# Designing a nanobody against a Xylariales Ecp2 protein

The target is an Ecp2 effector protein domain-containing protein from Xylariales.

Target sequence: MRFVVSTLPAIALFSKLAIAQDDQWGIWFFSDGCHDTNGYSGTPGDKDKVLTCMPAQTSDPDGNEVPGPYTNIVTSNFESLGMKATLWNDTVCRELITTIDTDGCQVVPANNQIQAFNIGPK

Starting nanobody, numbered sequentially along the chain: QVQLVESGGGLVQAGGSLRLSCAASGSLSNFLVMGWYRQAPGKERELVAAILIVIDETYYADSVKGRFTISRDNAKNTVYLQMNSLKPEDTAVYYCAANRLFRPGTYWGQGTQVTVSS

The two are predicted to dock like this:
């Protein structure tokens, strides 16, 4: 359905659909389960995007910080685009938690919080 | 802004079924998570079921597993909650909720009453 074939006018091509396209990946961090509506941070990209030591913390539309700790991760299109994420337990990217190069919902090992992350090719 | 409109609530006898609908004002592909919460009088609003749109995974409260099913119809921009084997304890106002992909914050519908009589 998001693959709107009715797009002879260009309107469907300009929809703000971030993750329905096969050429875009997404990564989301959650505080409590991969469905927690109160605390998540999300970042999209294409296969050429490289991010180094990006903060996981974000704000809602009203400017309030989305609460952490972030312990759950959802990835989409990482496998198909050959992407890897590196997750850090600190904001200066010295304490490695793990790397992720698969899609789905994952939980970081106990006693870790996702504070920052890298994105790049596998 | 996102608008969510619930429908399908009503009065039903214990053991019966209802299907709730939540129609969104735009494409479901704009959402990270959609789901159903419920609130009984004097109680906190609680999660019933959710669907993580981006990877098509579903989540259920223990009290409804095996009885309730969340699903979606992308062509109609609608999420459903099929409620089977209803119990008086399921009596509540049911709310649809949605979260956009990259902007935190929850959008809520106005709610639909479900009453399960003995």
């Amino acid at each position: 359905m998001r693959f709107v074939v009715s797009t002879l006018p260009a309107i469907a091509l300009f929809s703000k659909l971030a993750i329905a396209q096969d050429d875009q990946w997404g990564i989301w961090f959650f505080s409590d389960g991969c469905h927690d509506t109160n605390g998540y941070s999300g970042t999209p990209g294409d296969k050429d995007k490289v991010l180094t030591c990006m903060p996981a913390q974000t704000s809602d539309p009203d400017g309030n910080e989305v609460p952490g700790p972030y312990t759950n991760i959802v990835t989409s299109n990482f496998e198909s685009l050959g992407m890897k994420a590196t997750l850090w337990n600190d904001t200066v990217c010295r304490e490695l938690i793990t790397t992720i190069d698969t899609d789905g919902c994952q939980v970081v090992p106990a006693n870790n919080q996702i504070q920052a992350f890298n994105i790049g090719p596998k | 802004q996102v608008q969510l409109v619930e429908s399908g609530g009503g009065l039903v006898q214990a053991g019966g079924s209802l299907r709730l609908s939540c129609a969104a004002s735009g494409s479901l592909s704009n959402f990270l998570v959609m789901g159903w919460y419920r609130q009984a009088p004097g109680k906190e609003r609680e999660l019933v079921a959710a669907i993580l749109i981006v990877i098509d995974e579903t989540y259920y409260a223990d009290s409804v597993k095996g009885r309730f099913t969340i699903s979606r119809d992308n062509a109609k921009n609608t999420v459903y909650l099929q409620m089977n084997s209803l119990k008086p304890e399921d009596t509540a106002v049911y709310y649809c909720a949605a979260n956009r992909l990259f902007r935190p914050g929850t959008y809520w519908g106005q709610g639909t009453q479900v009453t399960v009589s003995s």

All structures and effects described here are computed predictions, and none has been checked in the lab.

1. With Arg100Val/Gly105Leu in CDR3, computed binding goes down. Position 100 keeps its backbone hydrogen bond to target Tyr40, but Leu105 loses the glycine's faint contact with that ring. The nanobody shifts, and its Ile55 leaves target Val74. The starting design remains the incumbent.

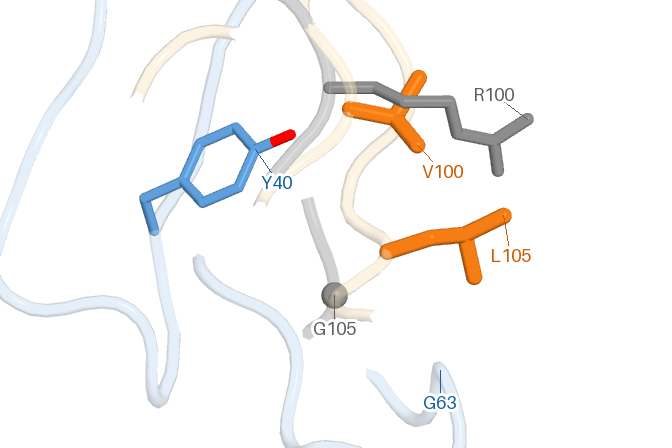
Arg100Val/Gly105Leu near target Tyr40 and Gly63, with the old binder overlaid on the new pose, old side chains in gray, new ones in orange and target residues in blue. These views use one predicted model apiece and draw its polar contacts as dashes; the text goes by what most predictions agree on, which may be fewer bonds.

2. Asn99His, also in CDR3, sends computed binding sharply down. The asparagine hydrogen-bonds to the backbone of target Thr37 and rests against Thr37 and Tyr40. With histidine, no reliable docking is predicted, suggesting that the ring fits poorly in this space.

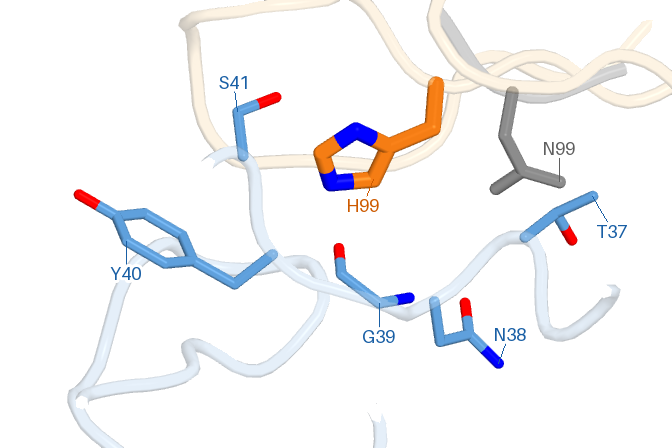
Asn99His beside target Thr37, Asn38, Gly39 and Tyr40.

3. Leu32Tyr/Ile53Glu/Tyr59His brings a large drop in computed binding, leaving the docking uncertain. In the incumbent, CDR1's Leu32 sits against the target's aromatic cluster of Trp28, Phe30 and Tyr40. In CDR2, Tyr59 meets target His35, while Ile53 has no lasting contact. Any of the swaps could be responsible.

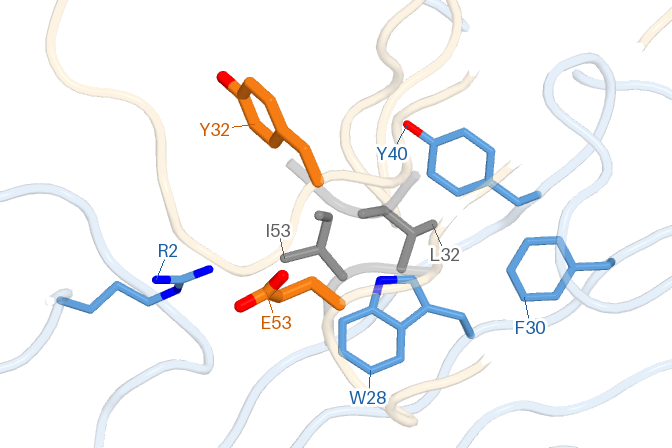
Leu32Tyr/Ile53Glu overlaid on the earlier pose, near target Trp28, Phe30 and Tyr40.

4. For Leu32Tyr/Ile53Gln, computed binding goes far down, again without a dependable placement. Tyr32 is shared with the previous mutant and may crowd the aromatic cluster, although both mutants also make position 53 polar.

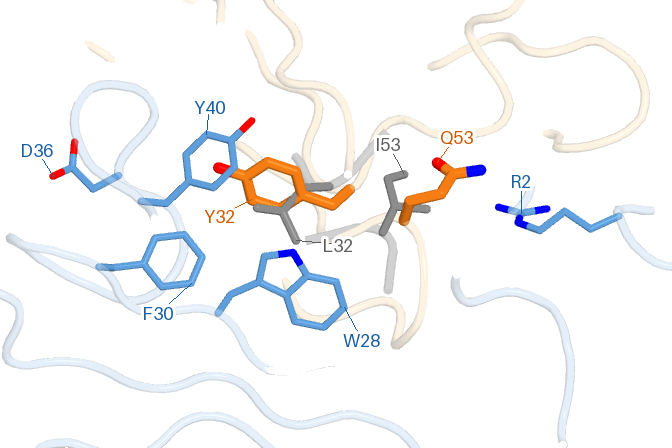
Leu32Tyr/Ile53Gln overlaid on the earlier pose, near target Trp28, Phe30, Asp36 and Tyr40.

5. Leu52Gln/Arg100Leu/Leu101Lys takes computed binding up and becomes the incumbent. In CDR2, position 52 trades nonpolar contact with target Cys34 and Val74 for a hydrogen bond to the Cys34 backbone. Leu100 and Lys101 keep their backbone bonds to target Tyr40 and Trp28, and the lysine still lies against Trp28. The nanobody's Val33 also gains contact with target His35, and its Val54 with Val74. The new bond is a plausible contributor, but this mutant cannot separate the swaps.

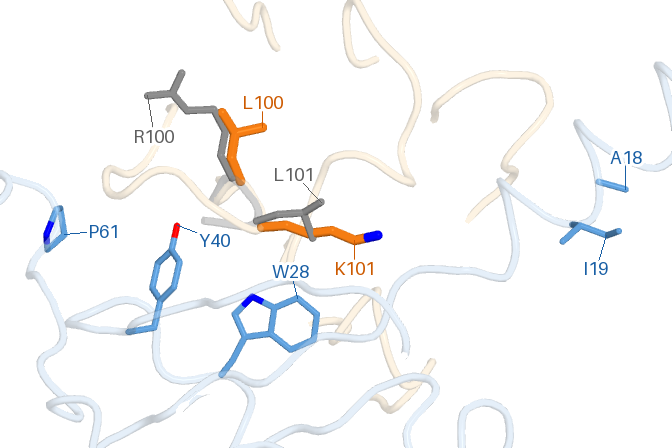
Arg100Leu/Leu101Lys near target Trp28, Tyr40 and Pro61.

6. Computed binding goes down with Leu100Asn/Arg103Leu/Gly105Ser. Positions 100 and 103 keep their backbone bonds to target Tyr40, while Ser105 makes no lasting contact. The nanobody's Phe102 loses target Trp28, Gly42 and Thr43, which may outweigh new hydrogen bonds to the backbone of target Asp36 and Thr37.

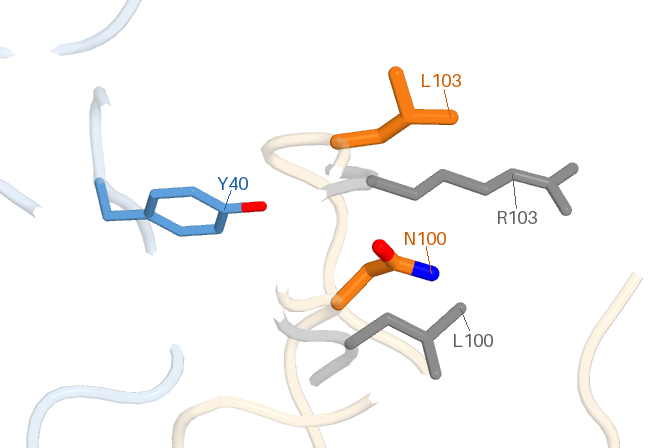
Leu100Asn/Arg103Leu beside target Tyr40.

7. Under Lys101Tyr/Gly105Arg, computed binding goes down steeply. Tyr101 preserves the lysine's contacts with target Trp28, and Arg105 gains a salt bridge to target Asp62. However, the nanobody moves and its Phe102 loses Trp28 and Thr43. The added charge pair apparently cannot compensate.

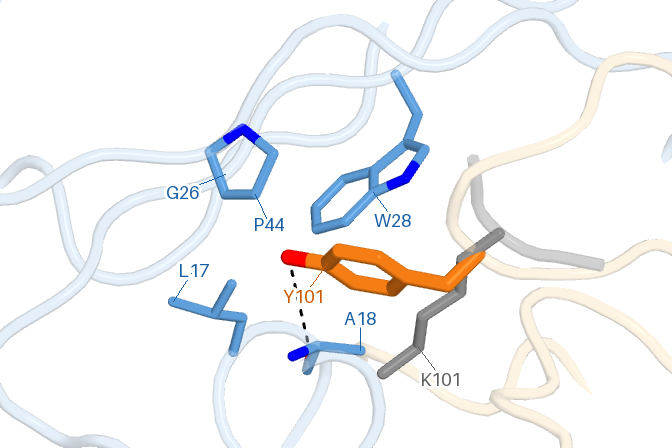
Lys101Tyr near target Gly26, Trp28 and Pro44.

8. Val54His/Thr106Val lowers computed binding greatly, and no convincing complex emerges. CDR2's Val54 had nestled against target Trp28 and Val74, whereas CDR3's Thr106 only grazed target Thr37. A larger, polar side chain at 54 is the likelier problem, though it is not tested alone.

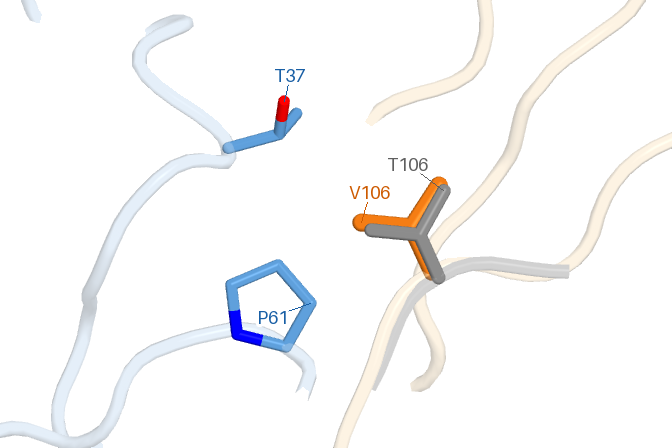
Thr106Val overlaid on the earlier pose, near target Thr37 and Pro61.

9. With Leu32Ile, computed binding goes up, and the swap joins the incumbent. Isoleucine touches the same target residues as leucine: Trp28, Phe30 and Tyr40. The contacts do not explain the gain, but branching closer to the backbone may fit these rings better.

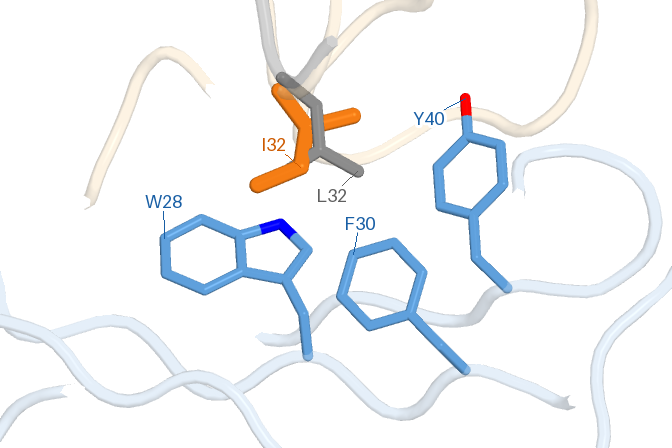
Leu32Ile beside target Trp28, Phe30 and Tyr40.

10. Ile32Met/Asn99Phe/Lys101Val drives computed binding far down, with no trustworthy docking. The original residues all touched the target's aromatic cluster, with Asn99 also reaching target Thr37. Phe99 is a suspect because another ring, histidine, was enough to disrupt the prediction there.

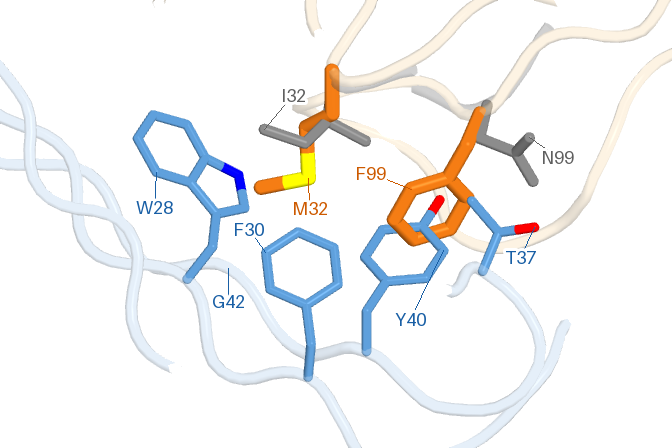
Ile32Met/Asn99Phe overlaid on the earlier pose, near target Trp28, Phe30, Thr37 and Tyr40.

11. After Leu100Asn/Lys101Arg, computed binding is down by a wide margin. Both positions lose their backbone hydrogen bonds: Asn100 merely brushes target Tyr40, though Arg101 still lies against target Trp28. The nanobody shifts, and its Phe102 loses Trp28, Gly42 and Thr43. Asn100 kept its bond in mutant 6, so that swap alone need not break it.

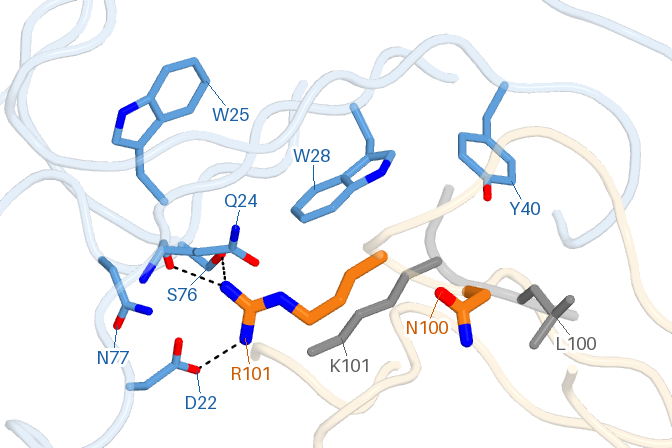
Leu100Asn/Lys101Arg near target Gln24, Trp28 and Tyr40.

12. Val33Leu/Tyr59Thr/Phe102Met cuts computed binding heavily and leaves the placement unresolved. CDR1's Val33 had touched target His35 and Thr37, Tyr59 had met His35, and Phe102 had spanned target Trp28, Gly42, Thr43 and Pro44. Losing the flat aromatic surfaces could be costly, but the swaps cannot be judged separately.

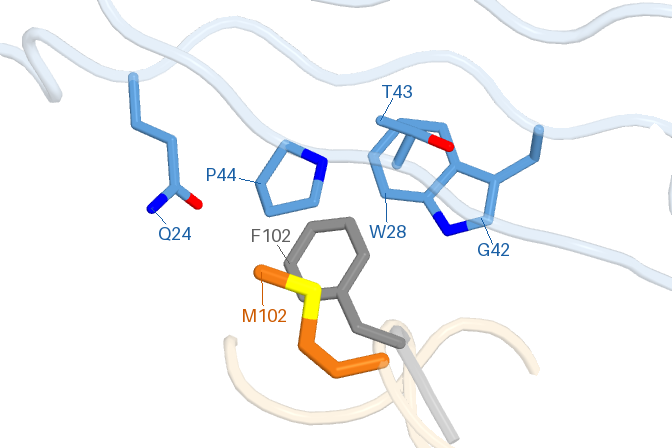
Phe102Met overlaid on the earlier pose, near target Trp28, Gly42, Thr43 and Pro44.

13. Gln52Leu restores the starting residue, and computed binding goes sharply down. Leucine touches target Val74, but its side chain cannot hydrogen-bond to the target's Cys34 backbone. The nanobody's Val54 also loses Val74. This single swap shows that glutamine is favored here, probably for that bond.

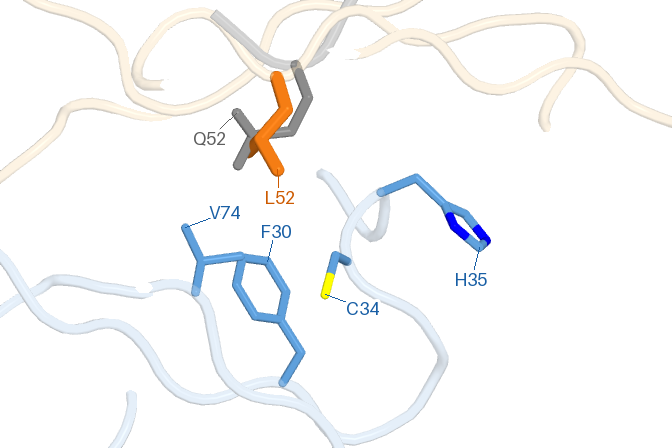
Gln52Leu near target Phe30, Cys34, His35 and Val74.

14. Computed binding goes a long way down with Tyr59Leu, which yields no reliable docking. The tyrosine had rested against target His35, and leucine may be a poor substitute for its broad ring. The mutants carrying histidine or threonine here also fared badly, albeit with other swaps.

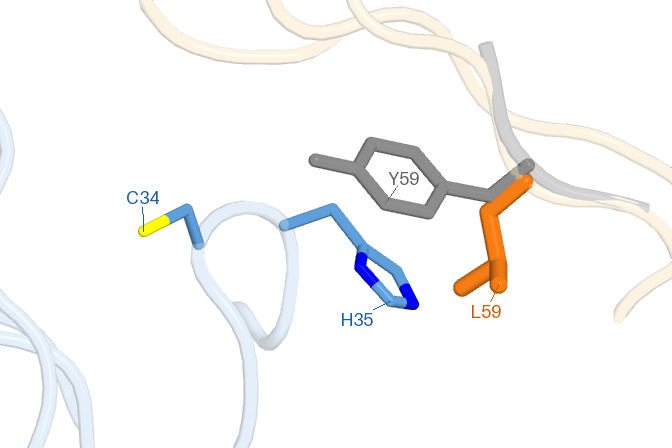
Tyr59Leu overlaid on the earlier pose, beside target Cys34 and His35.

15. Gln52Asn/Gly105Tyr moves computed binding up, and both swaps enter the incumbent. The shorter amide keeps the hydrogen bond to the target's Cys34 backbone. Tyr105, like the glycine, only skims target Tyr40 and Pro61. The nanobody's Phe102 gains target Gln24, while its Val54 loses Val74. These contacts do not reveal which swap helps.

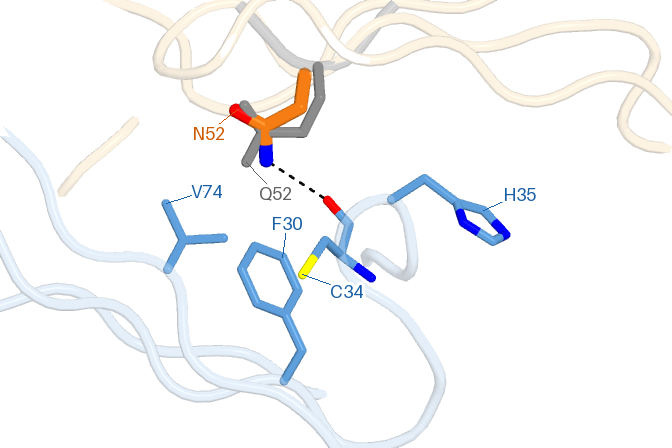
Gln52Asn near target Phe30, Cys34, His35 and Val74.

16. With Leu100Ile/Thr106Ala, computed binding goes down substantially. Ile100 keeps the backbone bond to target Tyr40, and position 106 trades a faint contact with target Pro61 for faint ones with Thr37 and Asn38. The damage seems to lie nearby: the nanobody shifts, its Lys101 loses the backbone bond to target Trp28, and its Phe102 leaves Gln24 and Trp28.

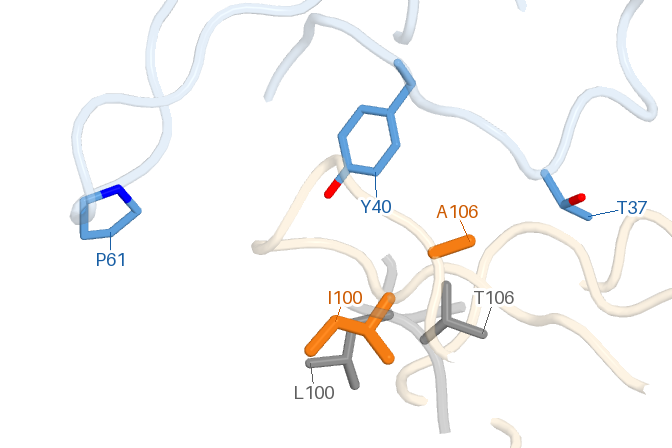
Leu100Ile/Thr106Ala near target Thr37, Tyr40 and Pro61.

17. Val54Phe/Asn99Thr sends computed binding far down, with no dependable arrangement of the chains. Val54 had touched target Trp28, and Asn99 had touched target Thr37 and Tyr40. Phenylalanine may be too bulky and threonine may lack the amide's reach, so either could contribute.

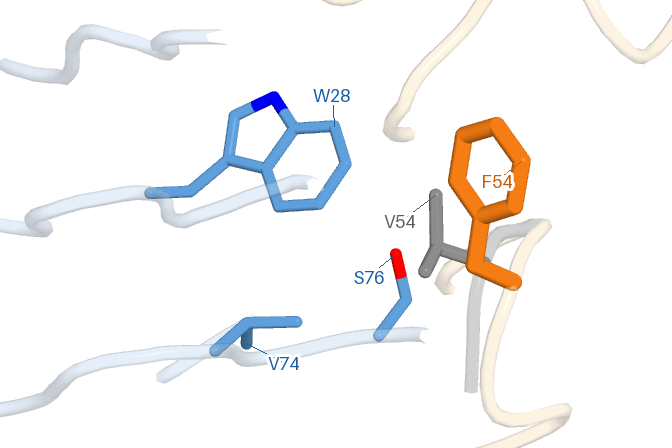
Val54Phe overlaid on the earlier pose, near target Trp28, Val74 and Ser76.

The best design is mutant 15, which differs from the start by Leu32Ile/Leu52Asn/Arg100Leu/Leu101Lys/Gly105Tyr. Its computed binding is far higher, and its interface is predicted with confidence.

Final nanobody: QVQLVESGGGLVQAGGSLRLSCAASGSLSNFIVMGWYRQAPGKERELVAAINIVIDETYYADSVKGRFTISRDNAKNTVYLQMNSLKPEDTAVYYCAANLKFRPYTYWGQGTQVTVSS

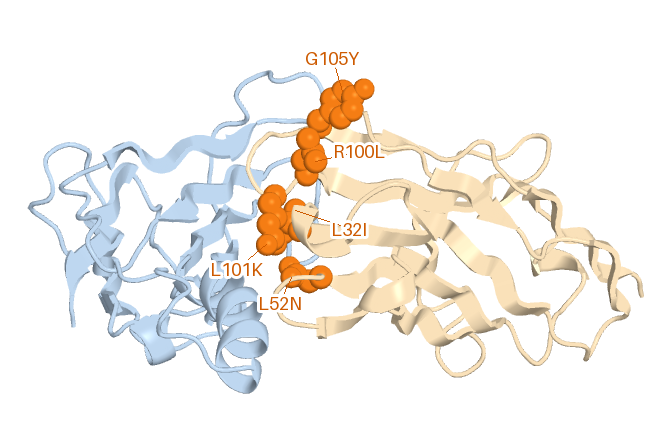
The final complex, with the target in pale blue, the nanobody in pale orange and side chains that differ from the start as orange spheres.

The predictions favor a binder that covers the target's Trp28, Phe30 and Tyr40 with compact nonpolar side chains: isoleucine at 32, supported by valines at 33 and 54. In CDR2, they favor an amide at 52 that reaches the target's Cys34 backbone, Tyr59 against target His35, and retaining Ile55 against target Val74, Gly104 and Cys105.

In CDR3, the preferred arrangement keeps Asn99 beside target Thr37 and Tyr40, with backbone hydrogen bonds from positions 100 and 103 to Tyr40 and from 101 to Trp28. Leu100, Lys101 and Tyr105 suit it, although none is tested alone. The nanobody's Phe102 should stay across target Trp28 and Gly42 to Pro44, since computed binding goes down in every mutant where it leaves Trp28.

The clearest things to avoid are histidine at 99 and leucine at 52 or 59. Rings at 32 or 54 also look unfavorable, though that evidence comes from combined swaps. In these predictions, an extra salt bridge or hydrogen bond does not make up for displacing CDR3 from the target's Trp28.